User: The target is a co-chaperone DjlA N-terminal domain-containing protein from Chloroflexales: MAKHPLVMALAKVIIAAAWADGELSLDEVNDLKRLLAELGQTGGQFALTADDWAELEIYLYSPVEAAERARLIADLRDLIITPGQQQLVLQAIERLLIADRVLTPVEREVAQEIQRALTQDSQSLLFQIGRAFRLALGIRAGGPNREDLLPEFMRNRIYYALQIRLGQHIDEFGLDRDELHVLTLAGGLLARVAYVDKQVTPAEHDRIVAILKEWWQLDDTQAALVAEVALDESAASLDFFRLTKAFADATTVERRQRFLDALFAVALADGELSGAESAEISRITAAINLPHDSFVAARLRLPRQPGKRL

The starting design is a 64-residue minibinder: SRPKTYYENLNELFDRLVDIKENGGTEDEAEAVAEEIASRRVGRERDLIRRSAELIIEEYFRNR

Computed backbone of the complex, before any changes:
């Protein structure tokens, strides 16, 4: 349970308001993180744990739409018990959303709507009875709750992104959940190799798709989507250590050794292995707990059989 | 241009030893090239180039 549920609920509403026009730049994300750290200090310097930050980051990751924003505002309102809390929340919103120069005009309009929603008489008898009823029965505002996906978000950002895009259609892959995690983590590692030179060539892209089709028996559309998601996440600077650790934890040593063949196949898609690609594959090898000998062995296997796909 | 990085030297090692094998060259020729490339680096990087060369030579010239 979060140590400061009012602070967490407020932080989520601030993030939702920042998404009002559907865009949130890297500079705006960094500014919000700075402001949210300050907000956590108001509740105590060490109140925000790593899990608390992960919970906020899932809202920073992708747009918060109007229905979800309404749920977050309702949750915040239900946590305001005293007039003193109301005043503190409204002052924080004024300071962080309205006075902050990161907001667009649309985001400012949403901030004003939030202020109006929170200035309603939350102390009225009818409102208190309604809140007690909702809390006693566990009733939440409708719609999916992205926090139900927090474990996946923490474990595997690429799987989380794929799941958002596909919903129930992810079952059409014919893979169990553990294998879907391996697929998406592998896609991420392949994408990192392709992206290391800041350019993904058509040959590298097509090689990734071919590997995903062959190793997981995906059709063209499925493999192309996984490749697209993996490349998008690599462009957004996916956490290397989380990705490699998750892959190593989900695979056997033998599977990791064979996967090196796929990494080299992507790097050699245009016929040449750059120093940067070799460096990235070497870093991946070490990070997935394989010795240098495995790197050498994998490199030896591929140059002797040009034109064969893995 | 700048001196080759460790990884560029490692790539050169692979390319030149494969070329020696494909052109009917000898293990002694491969060992000479491996030492030339390794001598460009020092410490752990030199050790890894030498280890890589050992594995390549074993695969291409001693086991096949």
């Amino acid at each position: 349970m979060a140590k400061h549920p009012l602070v967490m609920a407020l932080a989520k509403v601030i993030i939702a308001a920042a998404w009002a026009d559907g865009e949130l730049s890297l500079d705006e994300v960094n500014d919000l993180k700075r402001l949210l750290a300050e907000l956590g200090q108001t509740g105590g310097q060490f109140a925000l744990t790593a899990d608390d930050w992960a919970e906020l980051e899932i809202y920073l990751y992708s747009p918060v739409e109007a229905a979800e924003r309404a749920r977050l505002i309702a949750d915040l309102r239900d946590l305001i018990i005293t007039p003193g809390q109301q005043q503190l929340v409204l002052q924080a919103i004024e300071r962080l959303l309205i006075a902050d120069r990161v907001l667009t005009p649309v985001e400012r309009e949403v901030a004003q709507e939030i202020q109006r929603a929170l200035t309603q008489d939350s102390q009225s008898l009818l409102f208190q009875i309604g809140r007690a009823f909702r809390l006693a029965l566990g009733i939440r505002a409708g719609g999916p709750n992205r926090e139900d996906l927090l474990p996946e978000f923490m474990r595997n950002r690429i799987y989380y992104a794929l799941q958002i895009r596909l919903g129930q259609h992810i079952d059409e892959f014919g893979l169990d959940r553990d294998e879907l995690h391996v697929l998406t983590l592998a896609g991420g590692l392949l994408a990192r190799v392709a992206y290391v030179d800041k350019q993904v060539t058509p040959a590298e892209h097509d090689r990734i798709v071919a590997i995903l089709k062959e190793w997981w028996q995906l059709d063209d559309t499925q493999a192309a989507l996984v490749a697209e998601v993996a490349l998008d996440e690599s462009a957004a600077s996916l956490d290397f250590f989380r990705l490699t650790k998750a892959f190593a934890d989900a695979t056997t040593v033998e599977r990791r050794q064979r996967f090196l063949d796929a990494l080299f196949a992507v790097a050699l898609a245009d016929g040449e292995l750059s120093g940067a690609e070799s460096a990235e594959i070497s870093r991946i090898t070490a990070a997935i707990n394989l010795p240098h000998d495995s790197f050498v062995a994998a490199r030896l296997r591929l140059p002797r059989q040009p034109g064969k796909r893995l | 241009s700048r001196p080759k990085t460790y990884y560029e030297n490692l790539n050169e090692l692979f390319d030149r030893l494969v070329d020696i094998k494909e052109n009917g060259g000898t293990e002694d020729e491969a060992e000479a090239v491996a030492e030339e490339i390794a001598s460009r680096r020092v410490g752990r990087e030199r050790d890894l180039i030498r280890r890589s060369a050992e594995l390549i030579i074993e695969e291409y010239f001693r086991n096949r």

Where does it sit?

Expert: It lies against helices and loops near the target's C-terminus. Binder helix 1 runs from target L273 and S278 across a hydrophobic patch of F295, V296 and L300 to R299. Helix 3 shares that patch and meets target H292 and D293. All structures and outcomes here are computed, with each edit's effect inferred from a model's assessment of the interface. Each mutant is built on and compared with the incumbent, the best design so far.

User: What does D15T do in binder helix 1?

Expert: It is predicted to be severely damaging. D15 forms a salt bridge with target R299, and with threonine the model cannot place the binder reliably. Threonine is uncharged and less suited to helices, so the lost charge pairing is a likely cause, perhaps along with a weaker helix.

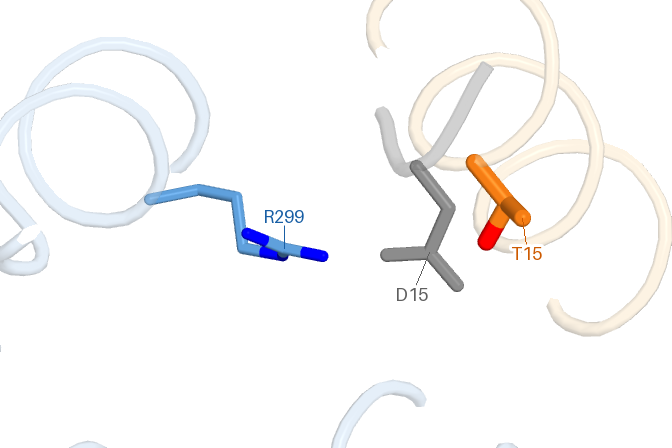
D15T is shown with the old side chain in gray, the new one in orange and target R299 in blue. These views use one predicted model apiece and draw its polar contacts as dashes; the text goes by what most predictions agree on, which may be fewer bonds.

User: And E8L, in the same helix?

Expert: This mutant is predicted to bind worse. E8 only grazes target G275, and leucine only grazes target S282. However, the binder shifts, separating its Y7 from target S278 and its D15 from target R299. The cost seems to come from that movement.

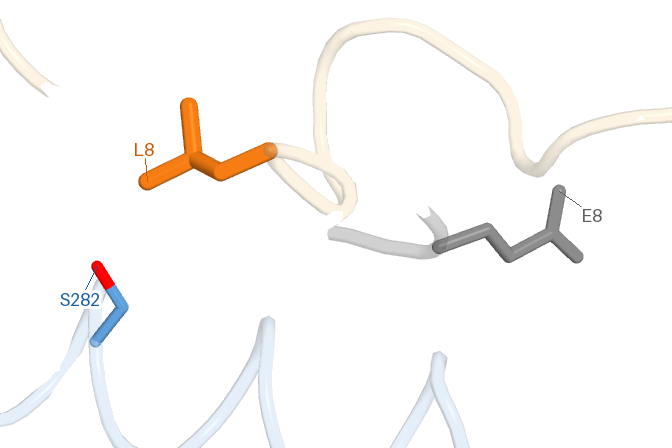
E8L appears beside target S282, with the old binder laid onto the new pose.

User: What about N11M, midway along helix 1?

Expert: The predicted effect is strongly negative. N11 rests against target L273 and hydrogen bonds to S278 and the backbone of L273 and S274. Methionine has no amide to make those bonds, which may explain why no dependable binding arrangement emerges.

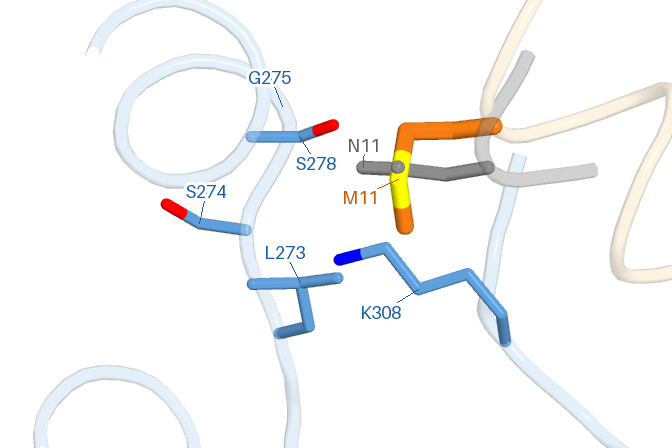
N11M is drawn with target L273, S274, G275, S278 and K308.

User: How does Y7W fare, a turn earlier?

Expert: By the model, it is far less likely to bind. Y7 lies against target G275, S278, A279 and S282, whereas the tryptophan mutant has no trustworthy placement. These small residues let a helix come close, and the larger indole may not fit.

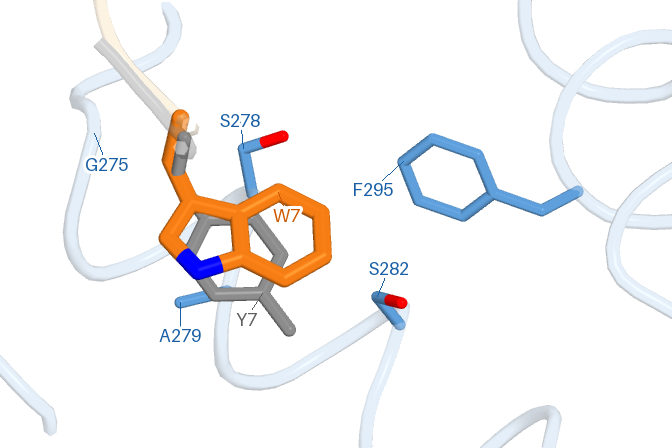
Y7W is shown with target G275, S278, A279, S282 and F295.

User: What happens with N11D?

Expert: It is predicted to be highly deleterious, and the binder's position becomes uncertain. Aspartate has nearly asparagine's shape, but it is charged and cannot donate hydrogen bonds. Together with N11M, this suggests that the target backbone around L273 needs a donor.

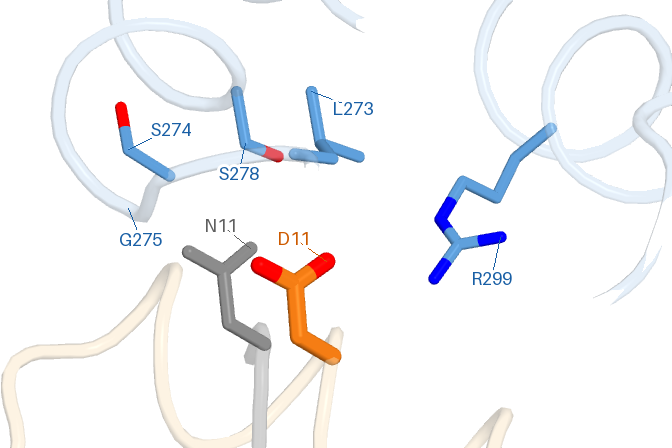
N11D appears with target L273, S274, G275, S278 and R299.

User: Over in helix 3, what does S52T do?

Expert: The predicted effect is negative. Threonine keeps serine's hydrogen bond to target H292, but binder L48 loses its packing against that histidine, and binder L10 parts from target F295. The added methyl group may keep the surfaces from settling together.

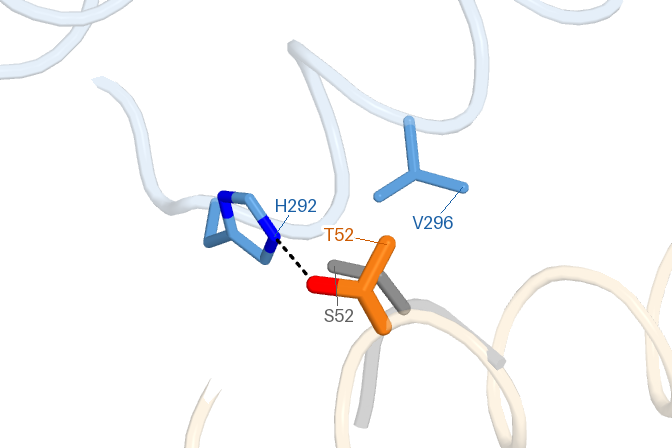
S52T is shown beside target H292 and V296.

User: And V18Y, further along helix 1?

Expert: It is predicted to be beneficial, and this mutant becomes the incumbent. Valine makes no lasting contact with the target, while tyrosine reaches R304 in a target loop. Aromatic rings pack well against arginine, which plausibly outweighs binder N11 losing its packing with target L273 and its bond to S274.

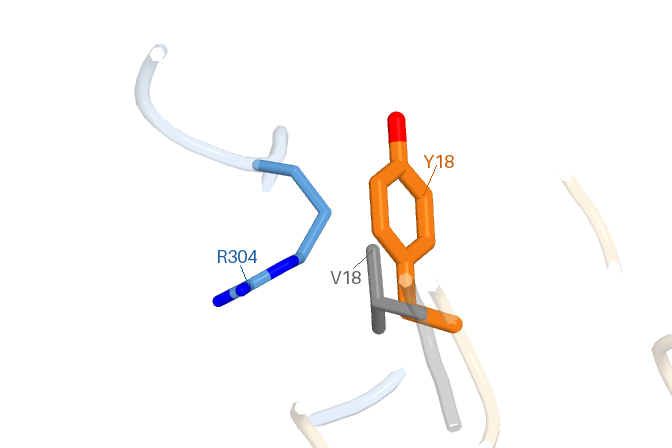
V18Y is drawn with target R304.

User: What does R51K do in helix 3?

Expert: The mutant is predicted to bind worse than the V18Y incumbent. R51 forms a salt bridge with target D293, which lysine scarcely reaches. A new salt bridge between binder D19 and target R309 does not make up the difference. Positive charge alone seems insufficient at position 51.

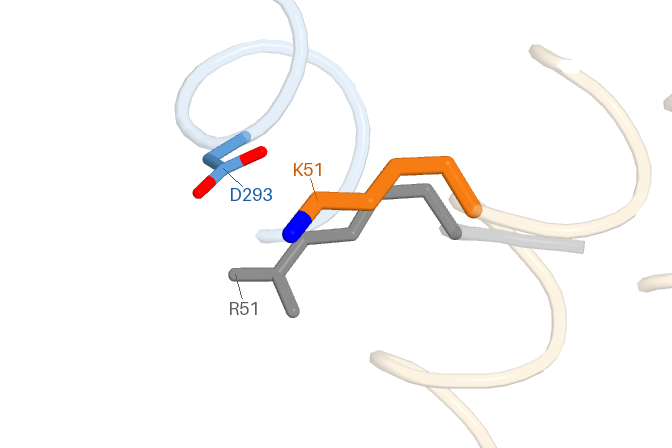
R51K appears next to target D293.

User: What about F14L in helix 1?

Expert: It is predicted to be very damaging. F14 nestles against target V296, R299 and L300, and with leucine the model finds no convincing complex. Leucine is also hydrophobic, so the ring's size and flat face probably matter for covering this patch.

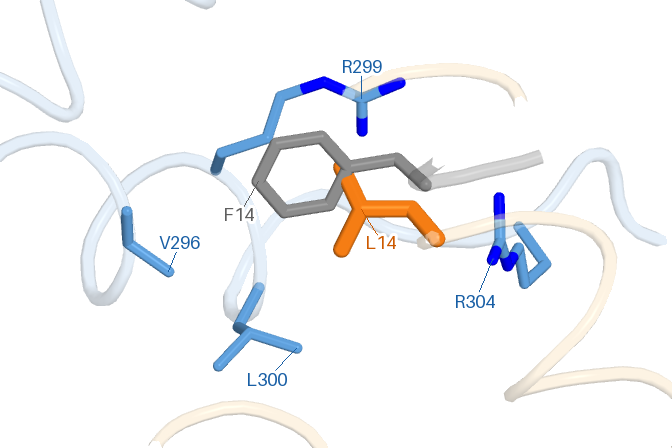
F14L is shown with target V296, R299, L300 and R304.

User: Back at position 7, how does Y7T compare?

Expert: It is predicted to be deleterious. In the incumbent, Y7 covers target G275, S278, A279 and S282 and hydrogen bonds to S282. Threonine retains only G275, and binder N11 loses its bond to the target's L273 backbone. The edit appears to disturb a neighboring anchor as well as its own site.

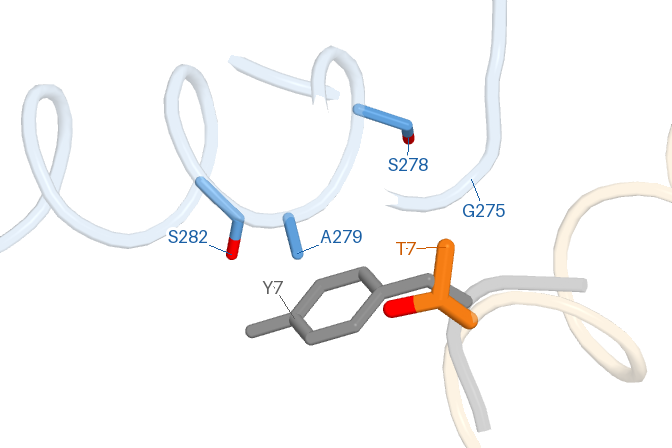
Y7T is drawn with target G275, S278, A279 and S282.

User: And Y7L?

Expert: This mutant is predicted to bind much worse. Of tyrosine's target partners, leucine keeps only A279, and binder N11 again lets go of the L273 backbone. Binder Y6 gains a hydrogen bond to target H292 without rescuing the design. A branched side chain may sit awkwardly on this shallow surface.

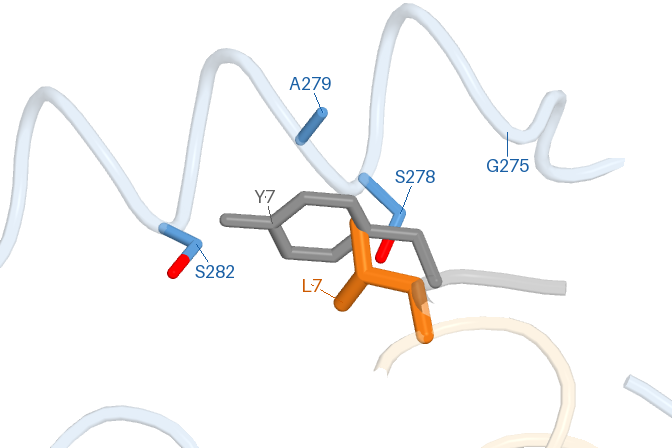
Y7L appears with target G275, S278, A279 and S282.

User: What is the effect of R51H?

Expert: It is predicted to be neutral, so the incumbent stays, with R51. Histidine replaces the salt bridge to target D293 with a hydrogen bond and packing against the same residue. Set beside R51K, this suggests that engaging D293 directly matters more than carrying a charge.

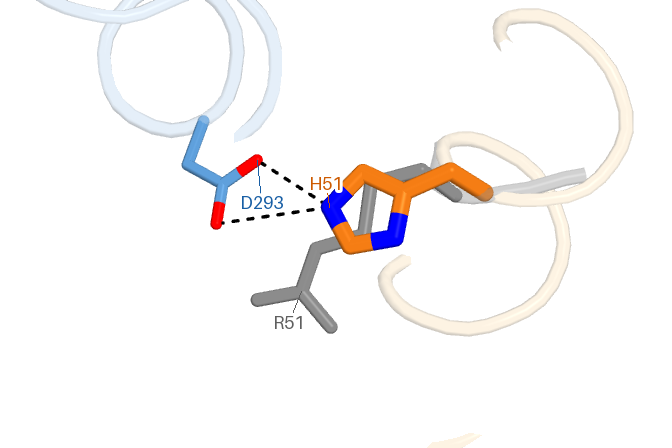
R51H is shown beside target D293.

User: How about N11Y?

Expert: By the model, it is less likely to bind. Tyrosine still hydrogen bonds to the target's L273 backbone and lies against L273, S274, G275 and S278, but asparagine's bond to S278 is gone. Binder Y7 also leaves target G275 and S278, loses its bond to S282 and meets R283. Tyrosine's hydroxyl can donate a bond, which may be why a recognizable complex survives, while its ring seems to crowd Y7.

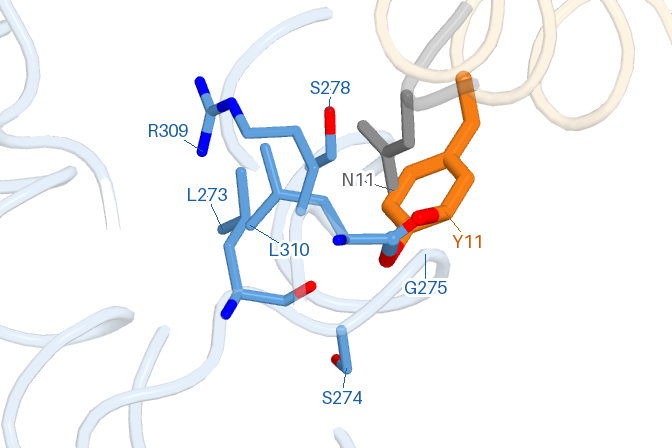
N11Y is drawn with target L273, S274, G275, S278, R309 and L310.

User: What does N23A do, at the end of helix 1?

Expert: It is predicted to be advantageous, and it joins V18Y in the incumbent. Neither asparagine nor alanine touches the target consistently, so the contacts do not explain the gain. Alanine's preference for helices is one possible reason.

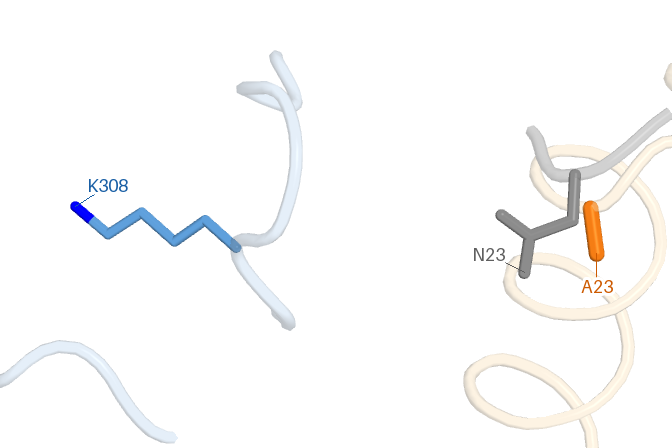
N23A appears with target K308.

User: And Y7G?

Expert: The predicted effect is positive, and the edit is kept. Glycine only brushes target G275, S278 and A279, giving up tyrosine's packing and its bond to S282. The neighboring binder Y6 now lies against target A279 and S282 and hydrogen bonds to S282, although binder I56 loses touch with target L300. Removing the side chain may make room for Y6 to take over, which tryptophan, threonine and leucine apparently do not allow. Those mutants lack N23A, however, so the comparison is imperfect.

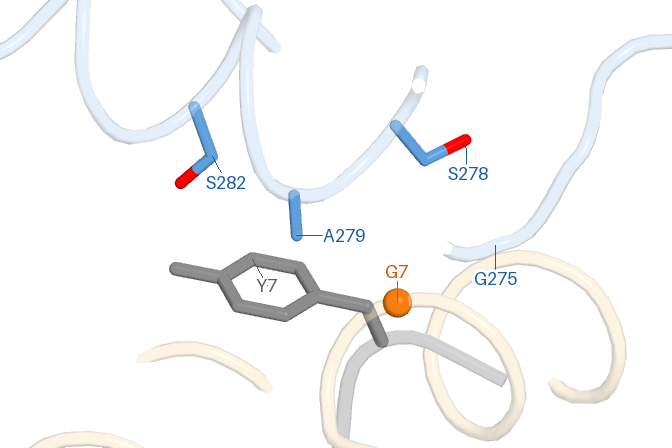
Y7G is shown with target G275, S278, A279 and S282.

User: Which design comes out best overall?

Expert: The one carrying Y7G, V18Y and N23A. It is predicted to bind far better than the start, and the model is confident in its interface. Its sequence is: SRPKTYGENLNELFDRLYDIKEAGGTEDEAEAVAEEIASRRVGRERDLIRRSAELIIEEYFRNR

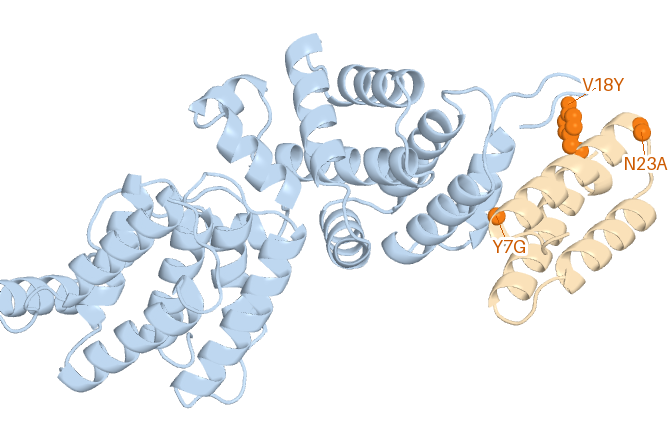
The whole final complex is shown with the target in pale blue, the binder in pale orange and the side chains that differ from the start as orange spheres.

User: What does this target want from a binder?

Expert: The predictions favor a hydrophobic center with well-fitted polar contacts around it. At the center, the binder's aromatic F14 covers target F295, V296, R299 and L300, flanked by binder L10, L55, E59 and Y60.

On helix 1, they favor a compact hydrogen bond donor, N11, for the target's L273 and S274 backbone and S278, and an acidic D15 for target R299. In the best design, D15 and D19 also pair with target R309, and the ring of Y18 rests on target R304. Glycine is preferred at position 7, with Y6 covering target A279 and S282, and alanine is preferred to asparagine at position 23.

On helix 3, they favor a small serine at 52 for target H292, and arginine or histidine at 51 for target D293.

They argue against shrinking F14 to leucine, replacing D15 with threonine, putting methionine, aspartate or tyrosine at 11, or putting tryptophan, leucine or threonine at 7. Even the conservative S52T and R51K, and E8L at the rim of the interface, are predicted to weaken binding.